A helical minibinder against a Ferrimonas polyketide cyclase family protein

The starting design was a 76-residue minibinder that laid two helices across a largely hydrophobic patch on its target, a Ferrimonas protein of the polyketide cyclase / dehydrase and lipid transport family. Nothing here was measured; every structure and outcome is a prediction.

Target sequence: MKLAMTHLYSCTTAELFRFFSEPDLITQKYSDIDCDNVRVTALTPDDGGLKLSTKREVESNVPAVLKRLLGARNVAKQAEEWRFDGDHYRCQMTVELVGVPIKITGTQHFAPTDSGCANYVELQLKSALPFIGNKLTRFVCDEIERMANSERDYLQQQQLTRETA

Starting binder: NKKKKKKKKEKKKKDLKMLDEFEEELDESEEELEKKLKALGSGGSKRERRKLENQLRFVRAMKRRIKRLKRVIKRQ

The binder's first helix ran from target Val65 and Leu66, past Ile132 and Lys135, to the loop carrying Pro130 and Phe131. Its second helix came back over target Leu129 and Pro101 toward Leu70, Leu69 and Arg68. Each mutant was made from, and compared with, the best design so far, called the working design.

With E21D, the modelled complex seemed about as tightly bound as the start, so Glu21 stayed. This first-helix glutamate formed a salt bridge with target Lys135, which the shorter aspartate scarcely reached. The bridge apparently contributed little.

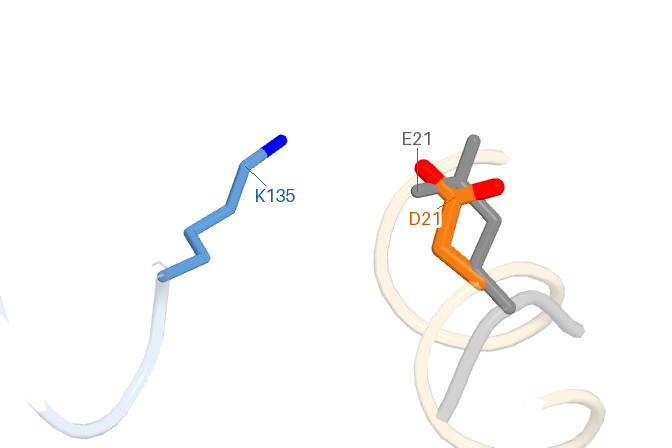
E21D beside target Lys135, with the old side chain in gray, the new one in orange and the target in blue. Dashes in these pictures mark polar contacts in a single prediction; the description keeps to bonds found in a majority of the models.

Against the working design, D15I was predicted to make a far poorer binder and was dropped. Asp15, on the first helix, had rested against target Val65, but the mutant could not be placed reliably. Isoleucine would seem a natural partner for valine, so the contacts do not explain the loss.

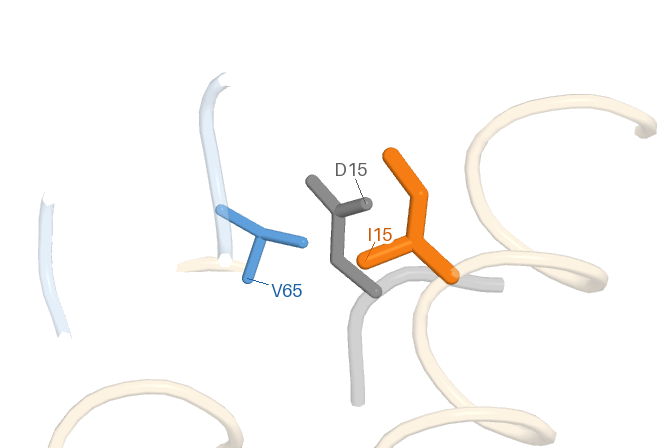
D15I beside target Val65.

Computationally, the binder carrying M18T/M62R bound less well than the working design and was set aside. On the first helix, Thr18 kept methionine's contacts with target Val65 and Leu66. On the second, Arg62 kept target Leu69 but lost Leu70. A charge among those leucines is a plausible cause, although the smaller threonine may share the blame.

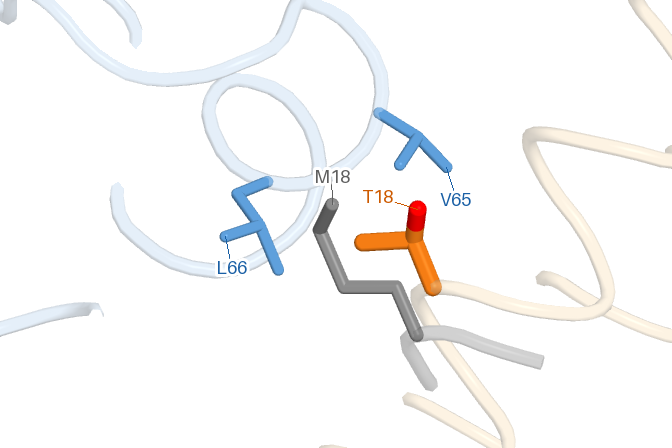
M18T with target Val65 and Leu66.

With E21D/E28D, predicted binding was essentially unchanged, and neither replacement was kept. Asp21 again gave up the bridge to target Lys135, while Asp28, further along the first helix, lay against target Phe131 as the glutamate had. Neither position seemed to need the longer acid.

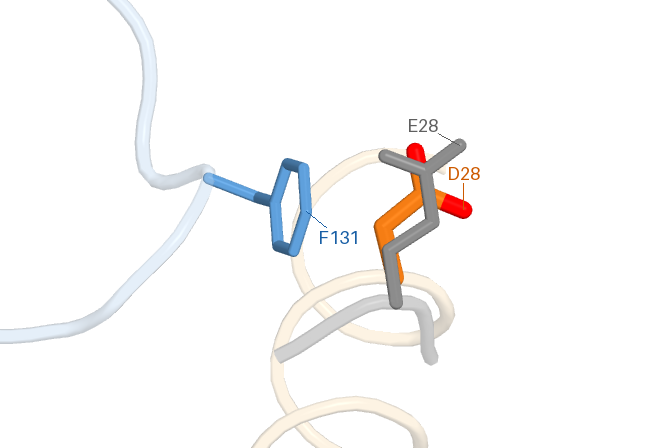
E28D against target Phe131.

Relative to the working design, S29N/F58M/R65L was predicted to weaken binding greatly and was discarded. Binder Ser29, on the first helix, had hydrogen-bonded to the backbone of target Pro130. On the second helix, Phe58 had covered target Gly99, Pro101 and Leu129, and Arg65 had hydrogen-bonded to the backbone of target Leu69. Leucine's side chain cannot make that bond, methionine lacks a ring, and asparagine might crowd the loop. No dependable pose emerged, and the three effects cannot be separated.

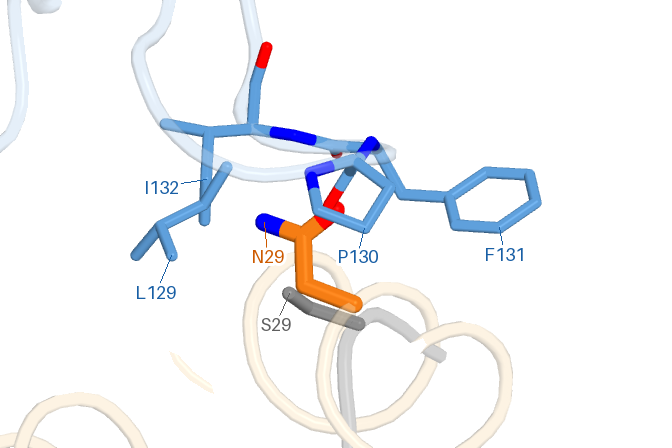
S29N, laid onto the earlier design's pose, with target Leu129, Pro130, Phe131 and Ile132.

In the calculations, the F58S/I73P mutant bound far less well than the working design and was rejected. Its placement on the target was uncertain. Serine removed the ring that had lain on target Gly99, Pro101 and Leu129. Binder Ile73 had only grazed target Val65 and Arg68, but proline there could distort the end of the second helix. Either replacement might have done the damage.

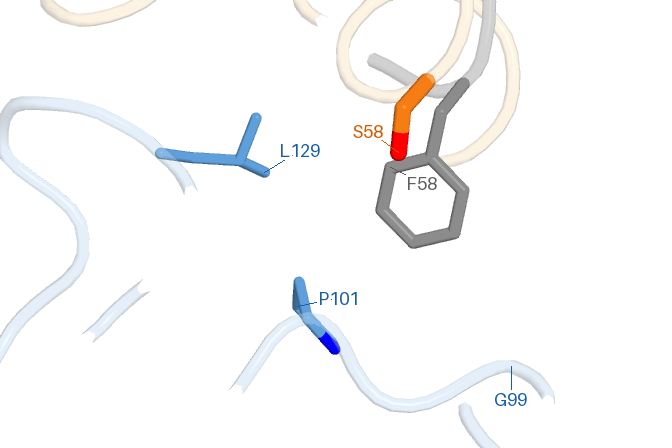
F58S with target Gly99, Pro101 and Leu129.

With I66V, the computed complex seemed about as tight as before, and Ile66 was retained. Both side chains reached target Leu69 from the second helix, suggesting that isoleucine's extra carbon was dispensable.

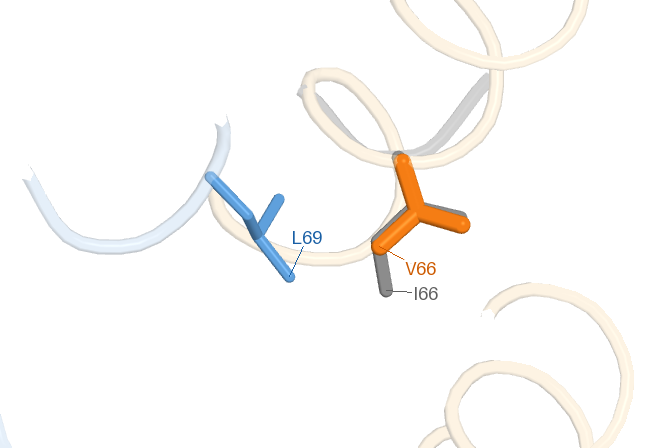
I66V against target Leu69.

Against the working design, E28D alone was predicted to leave binding much the same and was not adopted. Either acid leaned on target Phe131, as in the earlier double mutant. Shortening the side chain changed little about the chemistry offered to that ring.

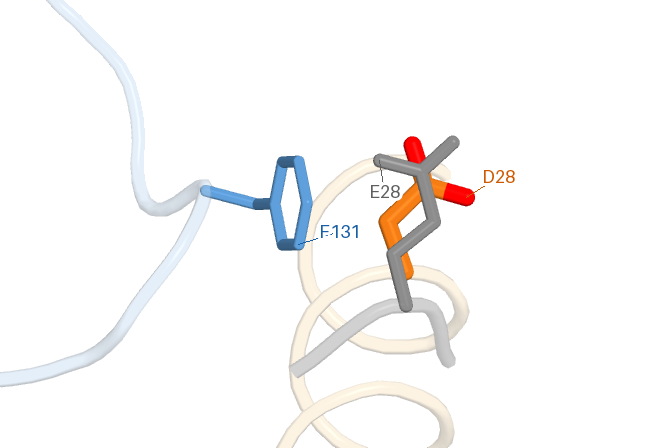
E28D beside target Phe131.

Computationally, the binder carrying Q76E bound more favorably, and it became the working design. The binder's last residue, just beyond the second helix, had only brushed target Arg68 as a glutamine. As a glutamate it formed a salt bridge there. The two side chains are nearly the same size, so the added charge probably accounts for the gain.

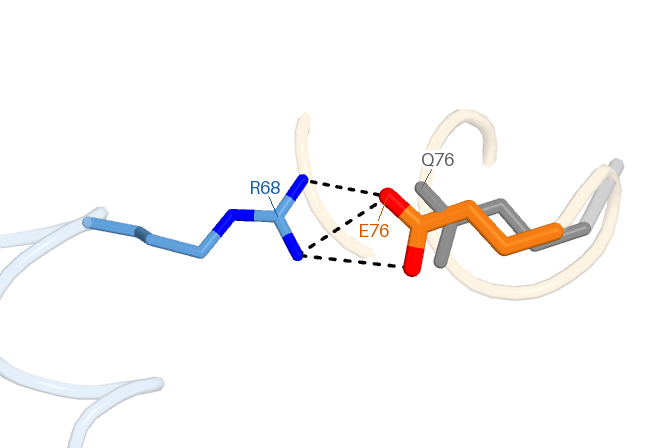
Q76E with target Arg68.

With E32D/L69G, the modelled complex seemed far more loosely bound, and both replacements were dropped. Binder Glu32, on the first helix, had lain against target Pro130 and Phe131, and binder Leu69, on the second, against target Arg68 and Leu69. The mutant found no convincing position. Glycine removes a packing side chain and tends to destabilize helices, but the shorter acid was never tested alone and cannot be cleared.

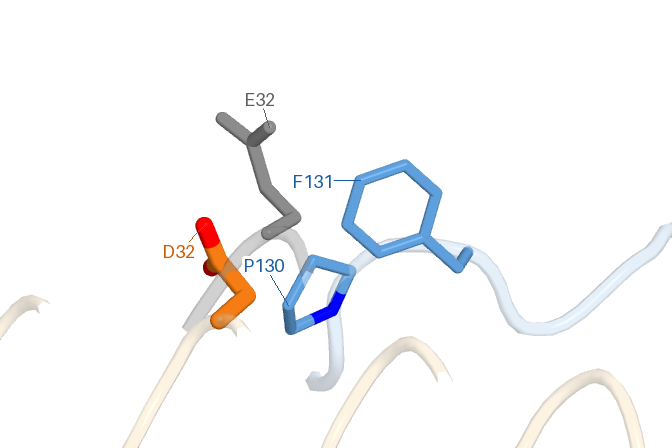
E32D with target Pro130 and Phe131.

Compared with the working design, M62L was predicted to give an equivalent binder, so methionine stayed. Leucine touched target Leu69 and Leu70 just as methionine had, suggesting that this spot accepted either nonpolar side chain.

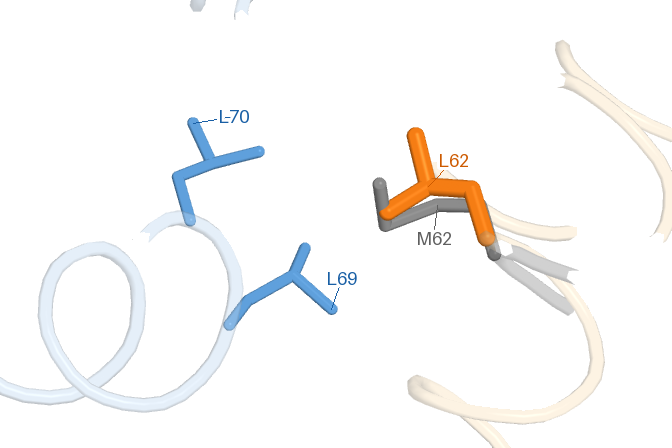
M62L with target Leu69 and Leu70.

In the calculations, F22W/M62L bound better than the working design, and both replacements were carried forward. On the first helix, Phe22 had contacted target Leu69, Ile132 and Leu136. The larger tryptophan spread across target Leu66, Leu70, Ile132, Lys135, Leu136 and Phe139, while binder Leu62 kept methionine's partners. Because M62L alone had been neutral, the gain most likely came from the indole filling more of the space between the target's helices.

The surrounding interface also shifted. Binder Glu25 now met target Lys135, binder Phe58 reached target Leu136, and binder Ser29 gained a hydrogen bond to the backbone of target Ile132. In exchange, the binder lost the Glu21 salt bridge, the Gln55 hydrogen bond to the backbone of target Ala128, and the Val59 contact with target Leu129.

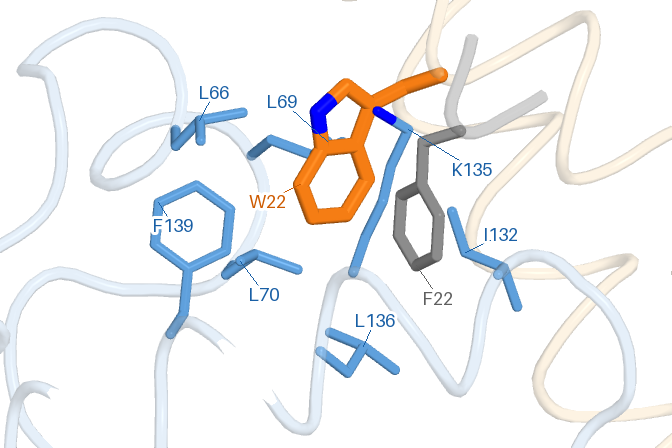
F22W among target Leu66, Leu69, Leu70, Ile132, Lys135, Leu136 and Phe139.

With M18I/L62D, the complex was predicted to be much looser, and the mutant was abandoned. Binder Met18 had been touching target Pro63 and Leu66, and binder Leu62 target Leu69 and Leu70; afterwards no trustworthy arrangement was found. Burying a carboxylate against leucines is costly, which makes Asp62 the likelier culprit, though this pair alone could not establish that.

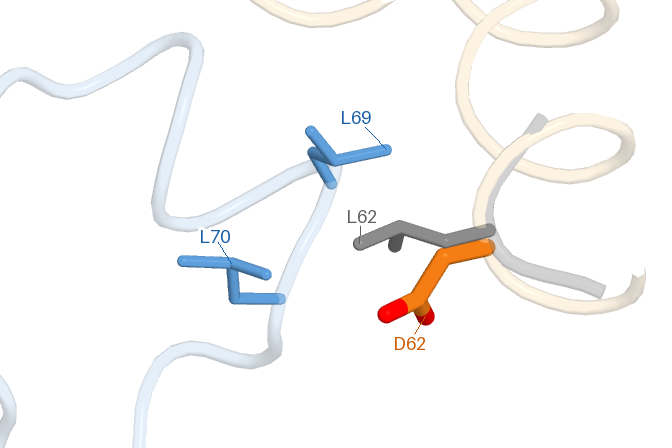
L62D, laid onto the earlier design's pose, with target Leu69 and Leu70.

Against the working design, N1S/E28M/F58Y was predicted to make a better binder, and all three replacements were kept. The binder's first residue had no lasting target contact in either form. Met28 took over glutamate's place on target Phe131, plausibly offering the ring a greasier partner. Tyr58 preserved phenylalanine's contacts with target Pro101, Leu129 and Leu136, and neighboring binder Val59 regained target Leu129. No single replacement can be given the credit.

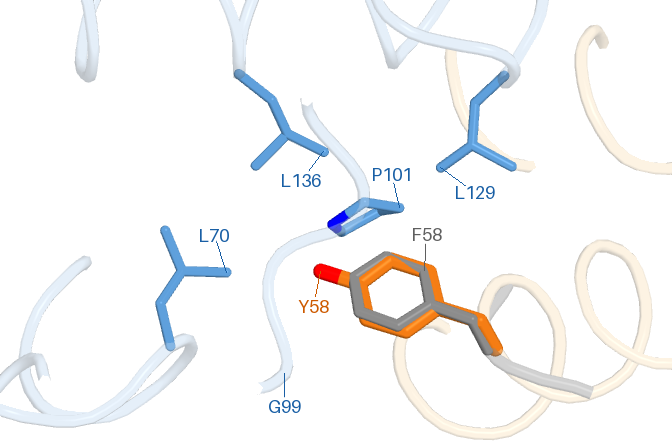
F58Y with target Leu70, Gly99, Pro101, Leu129 and Leu136.

Computationally, the binder carrying M28K/Y58L bound far less favorably than the working design and was not kept. Lys28 still lay on target Phe131, but Leu58 held only target Pro101 and Leu129, losing Leu136. Further off, binder Met18 lost target Pro63, and binder Trp22 lost target Leu70 and Lys135. Removing the ring may have loosened the central packing, although the new positive charge could also have contributed.

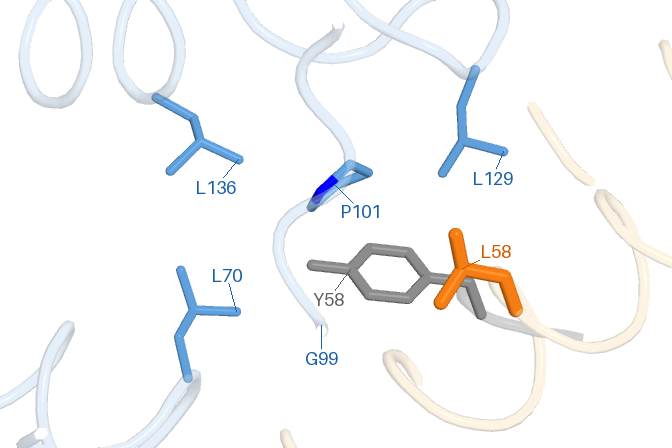
Y58L with target Leu70, Gly99, Pro101, Leu129 and Leu136.

With M18I, the modelled complex seemed about as tightly bound as the working design, and Met18 remained. Isoleucine kept target Leu66 and traded Pro63 for Val65, one nonpolar contact for another. This tolerance, though seen in a slightly different background, strengthens the case that Asp62 caused the loss in M18I/L62D.

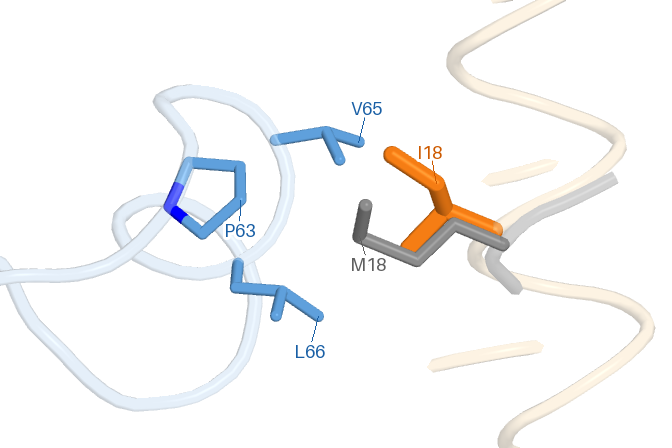
M18I with target Pro63, Val65 and Leu66.

The best design overall carried N1S/F22W/E28M/F58Y/M62L/Q76E. It was predicted to bind far better than the start, with a confidently modelled interface.

Final binder: SKKKKKKKKEKKKKDLKMLDEWEEELDMSEEELEKKLKALGSGGSKRERRKLENQLRYVRALKRRIKRLKRVIKRE

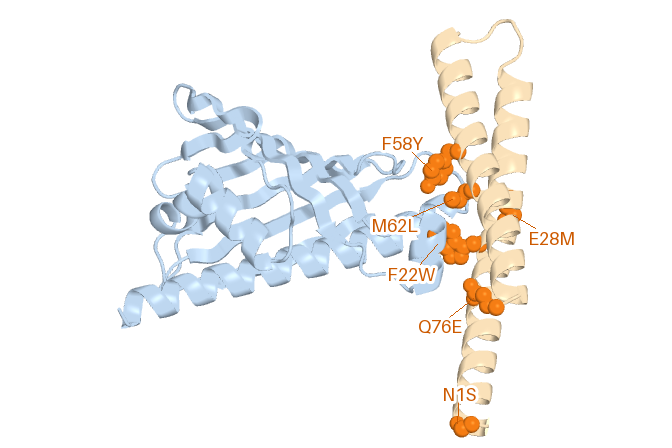
The whole final complex, with the target in pale blue, the binder in pale orange and the side chains that differ from the start as orange spheres.

For this target, the predictions favor a hydrophobic center with polar contacts at its edges. On the binder, that means tryptophan at 22 to span the target's helices, leucine or methionine at 62 against target Leu69 and Leu70, and probably an aromatic ring at 58 over target Pro101, Leu129 and Leu136. Binder position 18 accepts methionine or isoleucine, and 66 isoleucine or valine. At the edges, the predictions favor glutamate at 76 opposite target Arg68 and possibly methionine at 28 on target Phe131, whereas a salt bridge to target Lys135 appears optional.

They argue against isoleucine in place of binder Asp15. Less certainly, because the evidence comes from combined replacements, they disfavor a charge at 62, losing the ring at 58, and glycine or proline in the second helix. With the same caution, they favor keeping binder Ser29 and Arg65, which hydrogen-bond to the target's backbone, along with the packing from binder Glu32 and Leu69.